User: The target is a DUF1823 domain-containing protein from Cyanophyceae.

Target sequence: MNCSEIPLQYPSLTWPLSRALLIQILEDRLSDRFVAELIWERLGYQPCADSATAWSAGPQTPQLWRDAFPTAPAVIAQRPAAVQLTRSIAKEHKQLLKQQLDFAGYRIDELYPRRTRRATAVNWLLAWLAQRGDALLAEGPLPQPLDPPLDPVKGHPGDPIVE

Starting nanobody, numbered sequentially along the chain: QVQLQESGGGLVQAGGSLRLSCAASGNIGGIVLMGWYRQAPGKEREFVAGIRLAGATKYADSVKGRFTISRDNAKNTVYLQMNSLKPEDTAVYYCAVFIPKRWDSDDGETYWGQGTQVTVSS

Backbone model:
Amino acid sequence: MNCSEIPLQYPSLTWPLSRALLIQILEDRLSDRFVAELIWERLGYQPCADSATAWSAGPQTPQLWRDAFPTAPAVIAQRPAAVQLTRSIAKEHKQLLKQQLDFAGYRIDELYPRRTRRATAVNWLLAWLAQRGDALLAEGPLPQPLDPPLDPVKGHPGDPIVE
Amino acid sequence: QVQLQESGGGLVQAGGSLRLSCAASGNIGGIVLMGWYRQAPGKEREFVAGIRLAGATKYADSVKGRFTISRDNAKNTVYLQMNSLKPEDTAVYYCAVFIPKRWDSDDGETYWGQGTQVTVSS
Repeated sequence: MNCSEIPLQYPSLTWPLSRALLIQILEDRLSDRFVAELIWERLGYQPCADSATAWSAGPQTPQLWRDAFPTAPAVIAQRPAAVQLTRSIAKEHKQLLKQQLDFAGYRIDELYPRRTRRATAVNWLLAWLAQRGDALLAEGPLPQPLDPPLDPVKGHPGDPIVE
Repeated sequence: QVQLQESGGGLVQAGGSLRLSCAASGNIGGIVLMGWYRQAPGKEREFVAGIRLAGATKYADSVKGRFTISRDNAKNTVYLQMNSLKPEDTAVYYCAVFIPKRWDSDDGETYWGQGTQVTVSS
């Protein structure tokens, strides 16, 4: 698979984060793909010119990610990628969900991998802002939200199978 | 499953401008790419412009610098601003969305609008 080497305008042109956007992720109003693309952009992955779906590691993708995932991984669905995402959150940032979004966690009988990994993805995005010294804006651009999925364990149409 | 509603085509003189719109509705959660294709009489349908879920854009060489694809996040609508139109831009323009069969596959299903005629007179 040959991916484009032409870089997109890097992170100043990515979808901006806001409290409203992150809450939509926690409420399962956005697809796993949308969440993954937010993370891939911030990890420096670049869309492949000759593929509708593939992204490849770029020059600014951290070495650990580039070595393990030269093609951008399904950070919600693929367990090795979810584990690496979790491990990449600095210790001082592991509580940002509670601190910045008042998110107290899910009920223990509502836990399943997709749900907890999406929460981890939100925490990673908050950590990304904190590492840059960027504030979380209350509002920003929002996509049209999806209805909650019929089967939350499986996710929205087009979401990958969770491993 | 996905419904696409196009508008904005018409007749315009060379050098003029048109703006096409395409609203997507229905089961839109699997869409990874939205865009425009065109087909002139006797020719194959060709890619014009596309926009990915997080906003990255792509253009055919023949339209770079003249056409701009954009989207309205709140309306799930994609636009094609066509400036400096030429007679060779005359075609039926189709809105398309792509839903891959597998998350990491280029295999999948493309949904098409009915098309809107753009005619550029000299």

Advisor: All structures and binding effects discussed here are computed, not measured.

User: The first mutant combines p.Asn27Val in the binder's CDR1 with p.Trp103Lys in CDR3. What happens?

Advisor: Asn27 only grazes the target's Pro157, while Trp103 lies against target Trp40, Pro73, Ala74 and Pro160 and makes a backbone hydrogen bond to Arg33. The predicted effect is negative, and no reliable pose emerges. Lysine probably replaces a broad ring poorly in these nonpolar surroundings, though neither change is isolated.

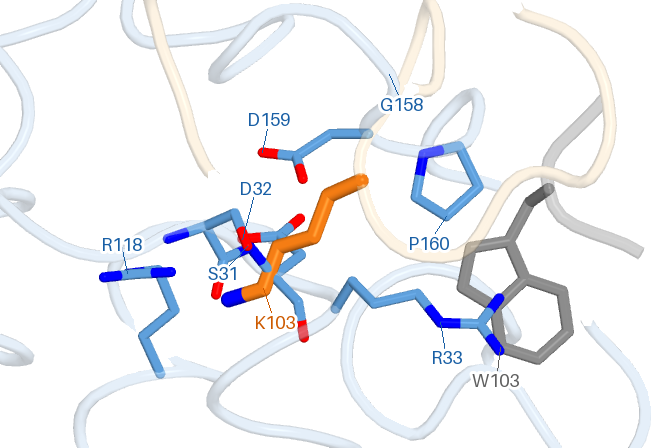
p.Trp103Lys overlaid on the earlier pose near target Arg33 and Pro160, with the old side chain gray, the new one orange and target residues blue. Only one of the repeated predictions is pictured each time, with dashes for its possible hydrogen bonds; the text counts only contacts that most of the models share.

User: What about p.Ser105Asn in CDR3?

Advisor: Ser105 hydrogen-bonds through its backbone to target Thr53. This mutant has a negative predicted effect and an uncertain pose. Asparagine could make the same backbone bond, so that contact does not explain the result.

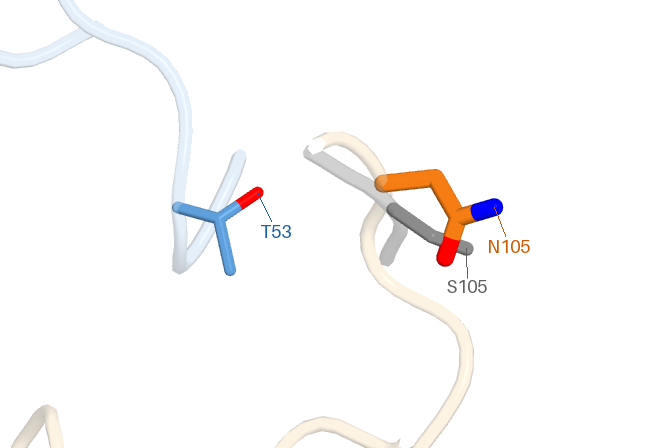
p.Ser105Asn beside target Thr53.

User: And p.Gly29Tyr in CDR1 with p.Arg102Asp in CDR3?

Advisor: Gly29 brushes the target's Ser31, Leu146 and Pro157, and Arg102 has no lasting contact. Together their predicted effect is positive, so this becomes the parent sequence. Tyr29 rests on target Leu146 and Pro157 and hydrogen-bonds to the Asp147 backbone, while Asp102 stays clear of the target. Covering that nonpolar patch may help, but the charge reversal could also contribute.

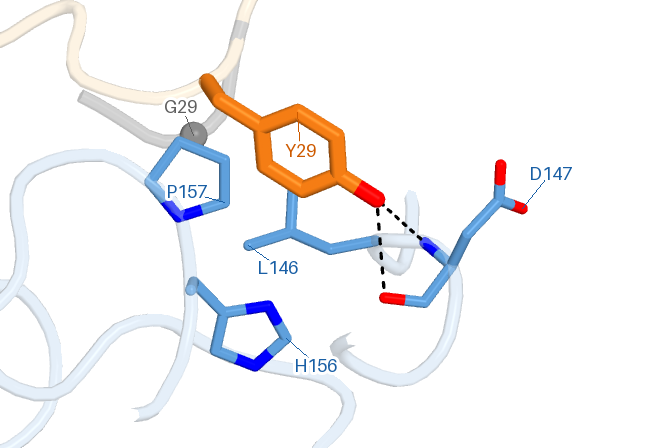
p.Gly29Tyr with target Leu146, Asp147 and Pro157.

User: How does p.Tyr29Phe do alongside p.Gly55Asn in CDR2?

Advisor: Tyr29 has the contacts just described, and Gly55 skims target Leu13. The predicted effect is strongly negative, with no dependable pose. Phenylalanine lacks the hydroxyl available for hydrogen bonding, and asparagine may crowd the CDR2 turn. Either could be responsible.

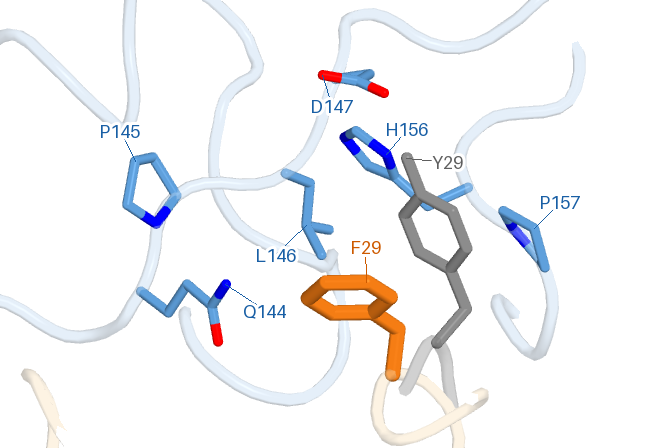
p.Tyr29Phe near target Leu146, Asp147 and Pro157.

User: What follows from p.Ala56Ile in CDR2 plus p.Asp106Leu in CDR3?

Advisor: Ala56 lightly touches target Leu13, Glu41, Pro47 and Trp55. Asp106 sits against target Ser51, hydrogen-bonding to it and to the Ala52 backbone. A large negative effect is predicted, and the pose is unresolved. Leucine's side chain cannot make those bonds, and isoleucine may be too bulky, but their shares are unknown.

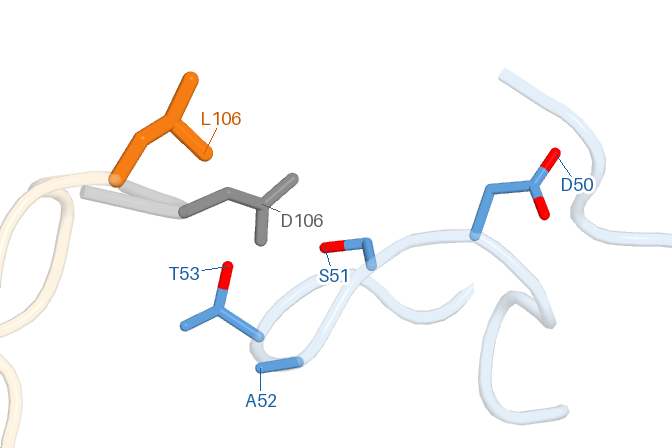
p.Asp106Leu overlaid on the earlier pose by target Ser51 and Ala52.

User: Suppose CDR2 takes p.Leu53Met alone.

Advisor: Leu53 leans on Arg33 and Phe34 in a target helix, and its backbone hydrogen-bonds to Glu37. The predicted effect is sharply negative, leaving no trustworthy pose. Both residues are hydrophobic, which suggests that leucine's branched shape matters here.

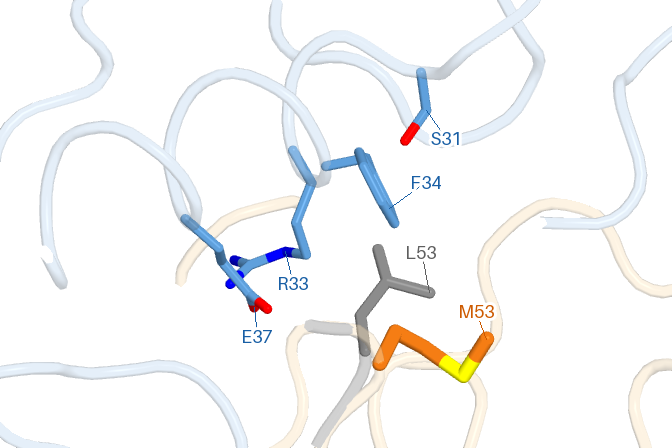
p.Leu53Met against target Arg33, Phe34 and Glu37.

User: What does p.Leu33Tyr in CDR1 do?

Advisor: The binder's Leu33 just reaches target Ala52. Tyrosine has a strongly negative predicted effect, and the binder cannot be placed with confidence. The larger ring may crowd the target loop or neighboring binder residues.

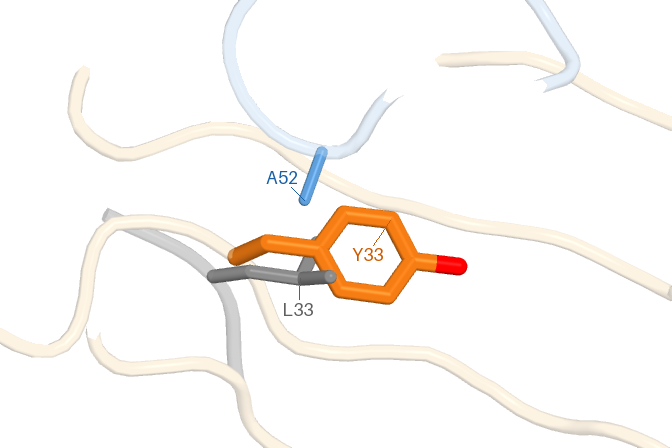
p.Leu33Tyr near target Ala52.

User: And p.Val32Asp in CDR1 with p.Arg52Val in CDR2?

Advisor: Val32 contacts target Arg33. Arg52 lies along target Pro47 and Ala52 and hydrogen-bonds to the backbone of Ser51 and Ala52. For this pair the predicted effect is very negative, with no credible pose. Aspartate gives up a nonpolar contact despite its possible attraction to arginine, and valine may be too short at 52. The two cannot be separated.

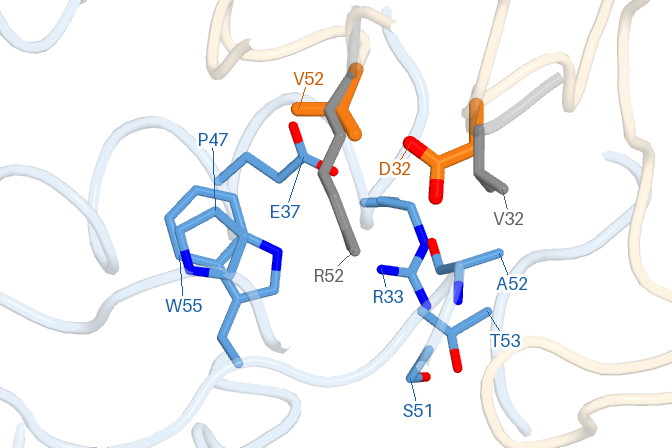
p.Arg52Val and p.Val32Asp overlaid on the earlier pose around target Arg33, Pro47 and Ala52.

User: How about p.Tyr29Ser?

Advisor: Tyr29 covers target Leu146 and Pro157 and bonds to the Asp147 backbone. The predicted effect is roughly neutral, and the parent sequence keeps tyrosine. Ser29 still touches target Leu146 and hydrogen-bonds to the Pro157 backbone instead. A ring therefore seems optional, and a hydroxyl able to reach the target's backbone may be the useful shared feature.

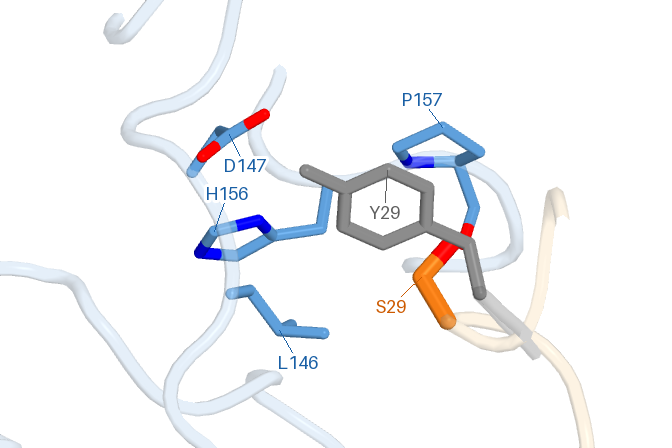
p.Tyr29Ser with target Leu146, Asp147 and Pro157.

User: What comes of p.Ile31Val in CDR1?

Advisor: Ile31 has no persistent contact with the target. Here the predicted effect is positive, and Val31 joins the parent sequence. Valine makes no steady contact either, and the binder's framework Asn73 loses its backbone hydrogen bond to target Gln144. The contacts do not account for the gain.

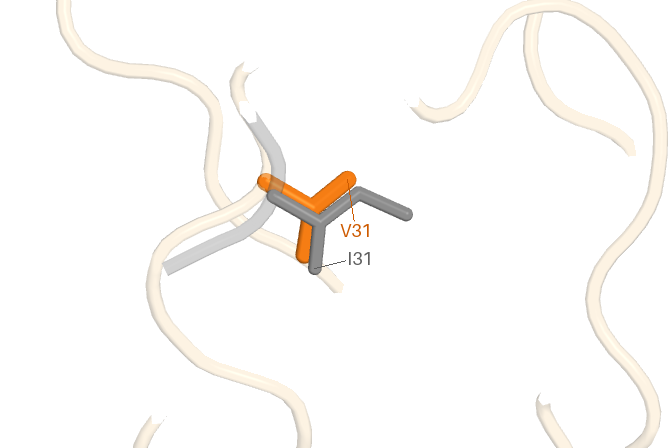
p.Ile31Val, with no target residue close enough to draw.

User: Take p.Tyr29Trp together with p.Ala54Gly in CDR2.

Advisor: Tyr29 rests on target Leu146 and Pro157. Ala54 touches target Phe34 and makes a backbone hydrogen bond to Glu37. The prediction is a large negative effect without a settled pose. Tryptophan may fit poorly, or glycine may remove a useful methyl group and loosen the loop.

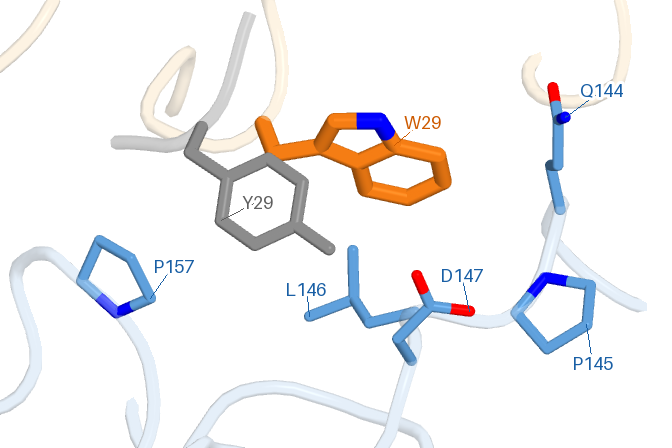
p.Tyr29Trp overlaid on the earlier pose near target Leu146 and Pro157.

User: What about p.Val32Ile by itself?

Advisor: Val32 sits against target Arg33. Adding one carbon has a strongly negative predicted effect, and the pose becomes uncertain. The space may be closely matched to valine's size and nonpolar character.

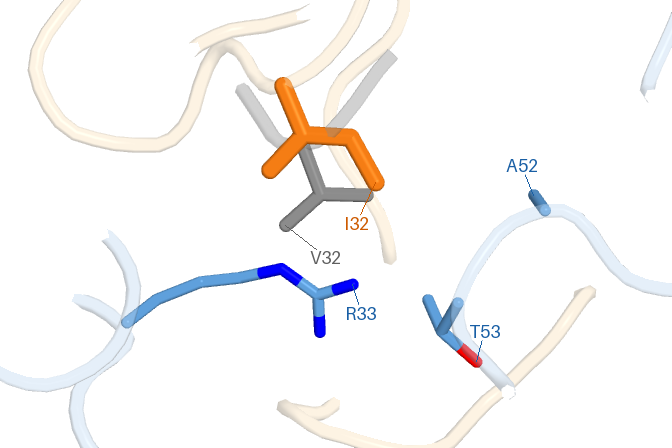
p.Val32Ile among target Arg33, Ala52 and Thr53.

User: And p.Arg52His?

Advisor: In the current parent sequence, Arg52 contacts target Pro47, Ala52 and Trp55 and hydrogen-bonds to the backbone of Cys48, Ser51 and Ala52. With histidine the predicted effect is heavily negative, and no reliable pose is found. Its short, polar ring may neither reach those backbone groups nor cover the nonpolar surface well.

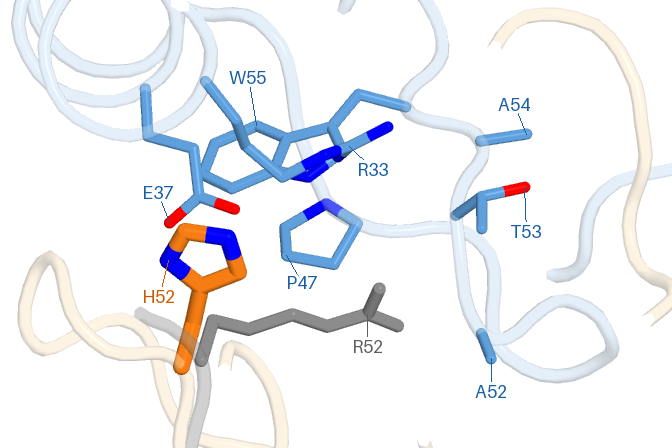
p.Arg52His overlaid on the earlier pose by target Pro47, Ala52 and Trp55.

User: How do p.Asp104Leu and p.Asp106Met fare together in CDR3?

Advisor: Asp104 grazes target Thr53, while Asp106 hydrogen-bonds to target Ser51 and the Ala52 backbone. Their replacement is predicted to have a large negative effect, with the pose left in doubt. Hydrophobic side chains probably suit this polar stretch badly, although Asp106 is again not changed alone.

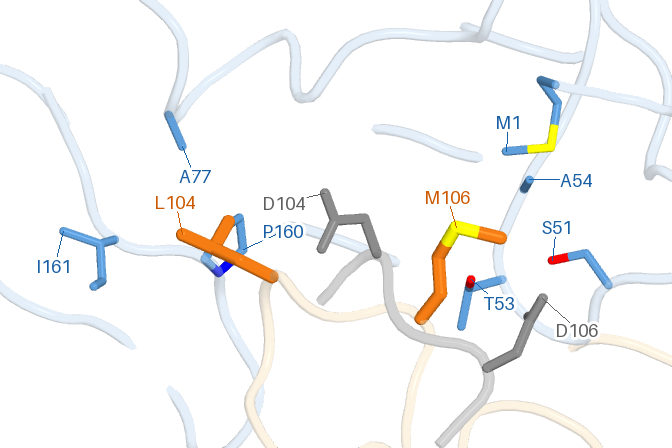
p.Asp106Met and p.Asp104Leu overlaid on the earlier pose near target Ser51 and Thr53.

User: What happens with p.Phe98Thr in CDR3?

Advisor: Phe98 presses on target Ala52. The predicted effect of threonine is strongly negative, and there is no convincing pose. The smaller side chain probably leaves a gap against the target loop, and may also give CDR3 less support.

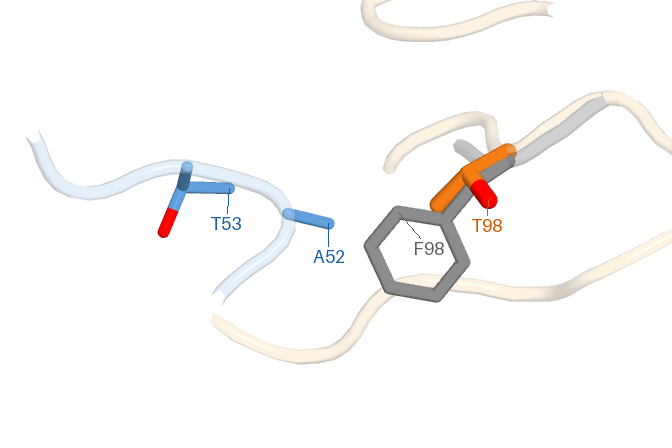
p.Phe98Thr overlaid on the earlier pose by target Ala52 and Thr53.

User: And p.Asp104Phe alone?

Advisor: Asp104 has only its faint contact with target Thr53. The predicted effect is very negative, with no dependable pose. So light a contact explains little, but the result fits the mutant carrying Leu104: aspartate may help shape the loop in a way hydrophobic residues cannot.

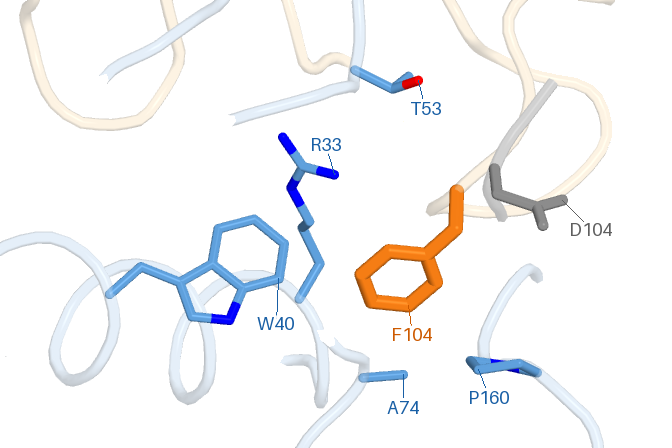
p.Asp104Phe near target Trp40, Thr53 and Pro160.

User: What does p.Arg52Phe do?

Advisor: Arg52 lies on target Pro47, Ala52 and Trp55, with hydrogen bonds to the backbone of Cys48, Ser51 and Ala52. The predicted effect is strongly positive, making this the parent sequence. Phe52 gives up those bonds, keeps the packing and also touches target Glu37. Elsewhere, binder Lys58 gains a hydrogen bond to the target's Ser51 backbone, Phe98 contacts target Thr53, and the Asp104 backbone bonds to that threonine. A large nonpolar ring probably fills this site better than arginine, histidine or valine.

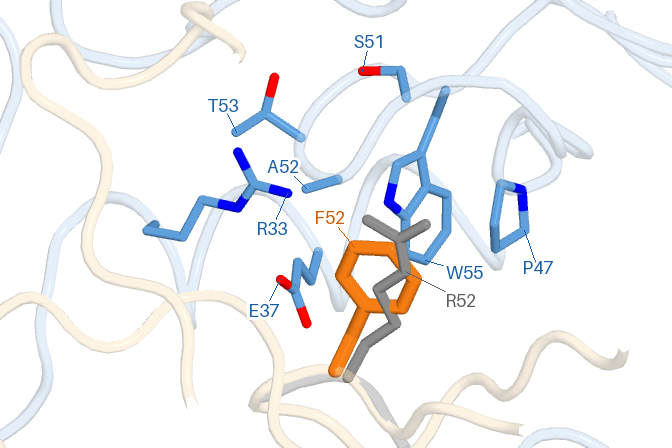
p.Arg52Phe among target Glu37, Pro47, Ala52 and Trp55.

User: How about p.Pro100Asp in CDR3?

Advisor: Pro100 rests on target Thr53. This change has a large negative predicted effect. Asp100 keeps the contact and adds a hydrogen bond to Thr53, which binder Phe52 now touches too. However, Lys58 loses its bond to the target's Ala49 backbone, and Asp104 loses its backbone bond to Thr53. Proline's rigidity may be worth more than the added bond.

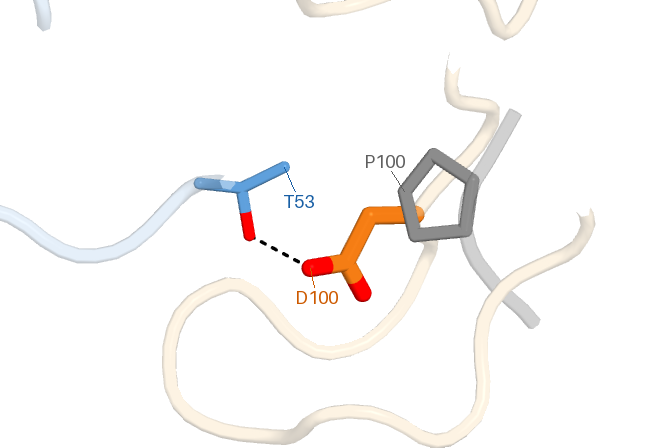
p.Pro100Asp beside target Thr53.

User: Which design is best overall?

Advisor: It carries p.Gly29Tyr, p.Ile31Val, p.Arg52Phe and p.Arg102Asp. Relative to the start, the predicted effect is strongly positive, and the interface is modelled with confidence.

Final sequence: QVQLQESGGGLVQAGGSLRLSCAASGNIYGVVLMGWYRQAPGKEREFVAGIFLAGATKYADSVKGRFTISRDNAKNTVYLQMNSLKPEDTAVYYCAVFIPKDWDSDDGETYWGQGTQVTVSS

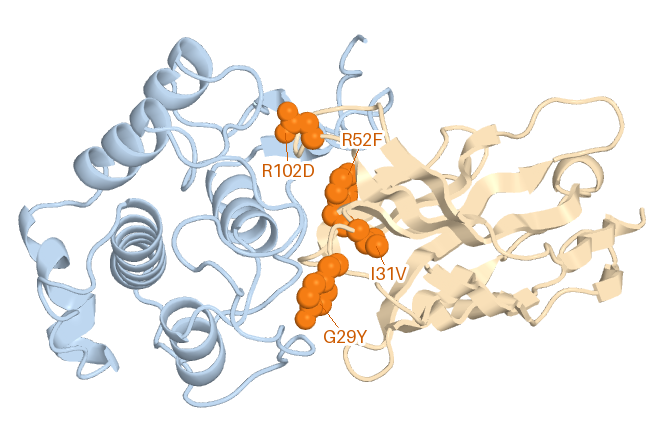
The whole final complex, with the target pale blue, the binder pale orange and side chains differing from the start as orange spheres.

User: What does this target want from a binder?

Advisor: The predictions favor a large nonpolar ring at binder position 52, against target Pro47, Ala52 and Trp55. Next to it, Leu53 and a small Ala54 meet the target helix at Phe34 and bond through their backbones to Glu37, while Val32 fits against target Arg33.

The target loop from Cys48 to Thr53 is met by nonpolar Leu33, Phe98 and Pro100, and by hydrogen bonds from Lys58, Asp106 and the Asp104 backbone. Trp103 covers the target's Trp40, Pro73, Ala74 and Pro160, though its importance is not tested alone. At binder position 29, tyrosine and serine do about equally well, each offering a hydroxyl near target Leu146 and Pro157. Away from the contacts, valine is favored over isoleucine at 31.

The predictions argue against extra bulk at binder positions 32 and 33, histidine at 52, methionine at 53, a small residue at 98, aspartate at 100 and asparagine at 105. They also disfavor hydrophobic replacements for Asp104 and, less certainly, Asp106. Close fit seems to count for more here than additional hydrogen bonds.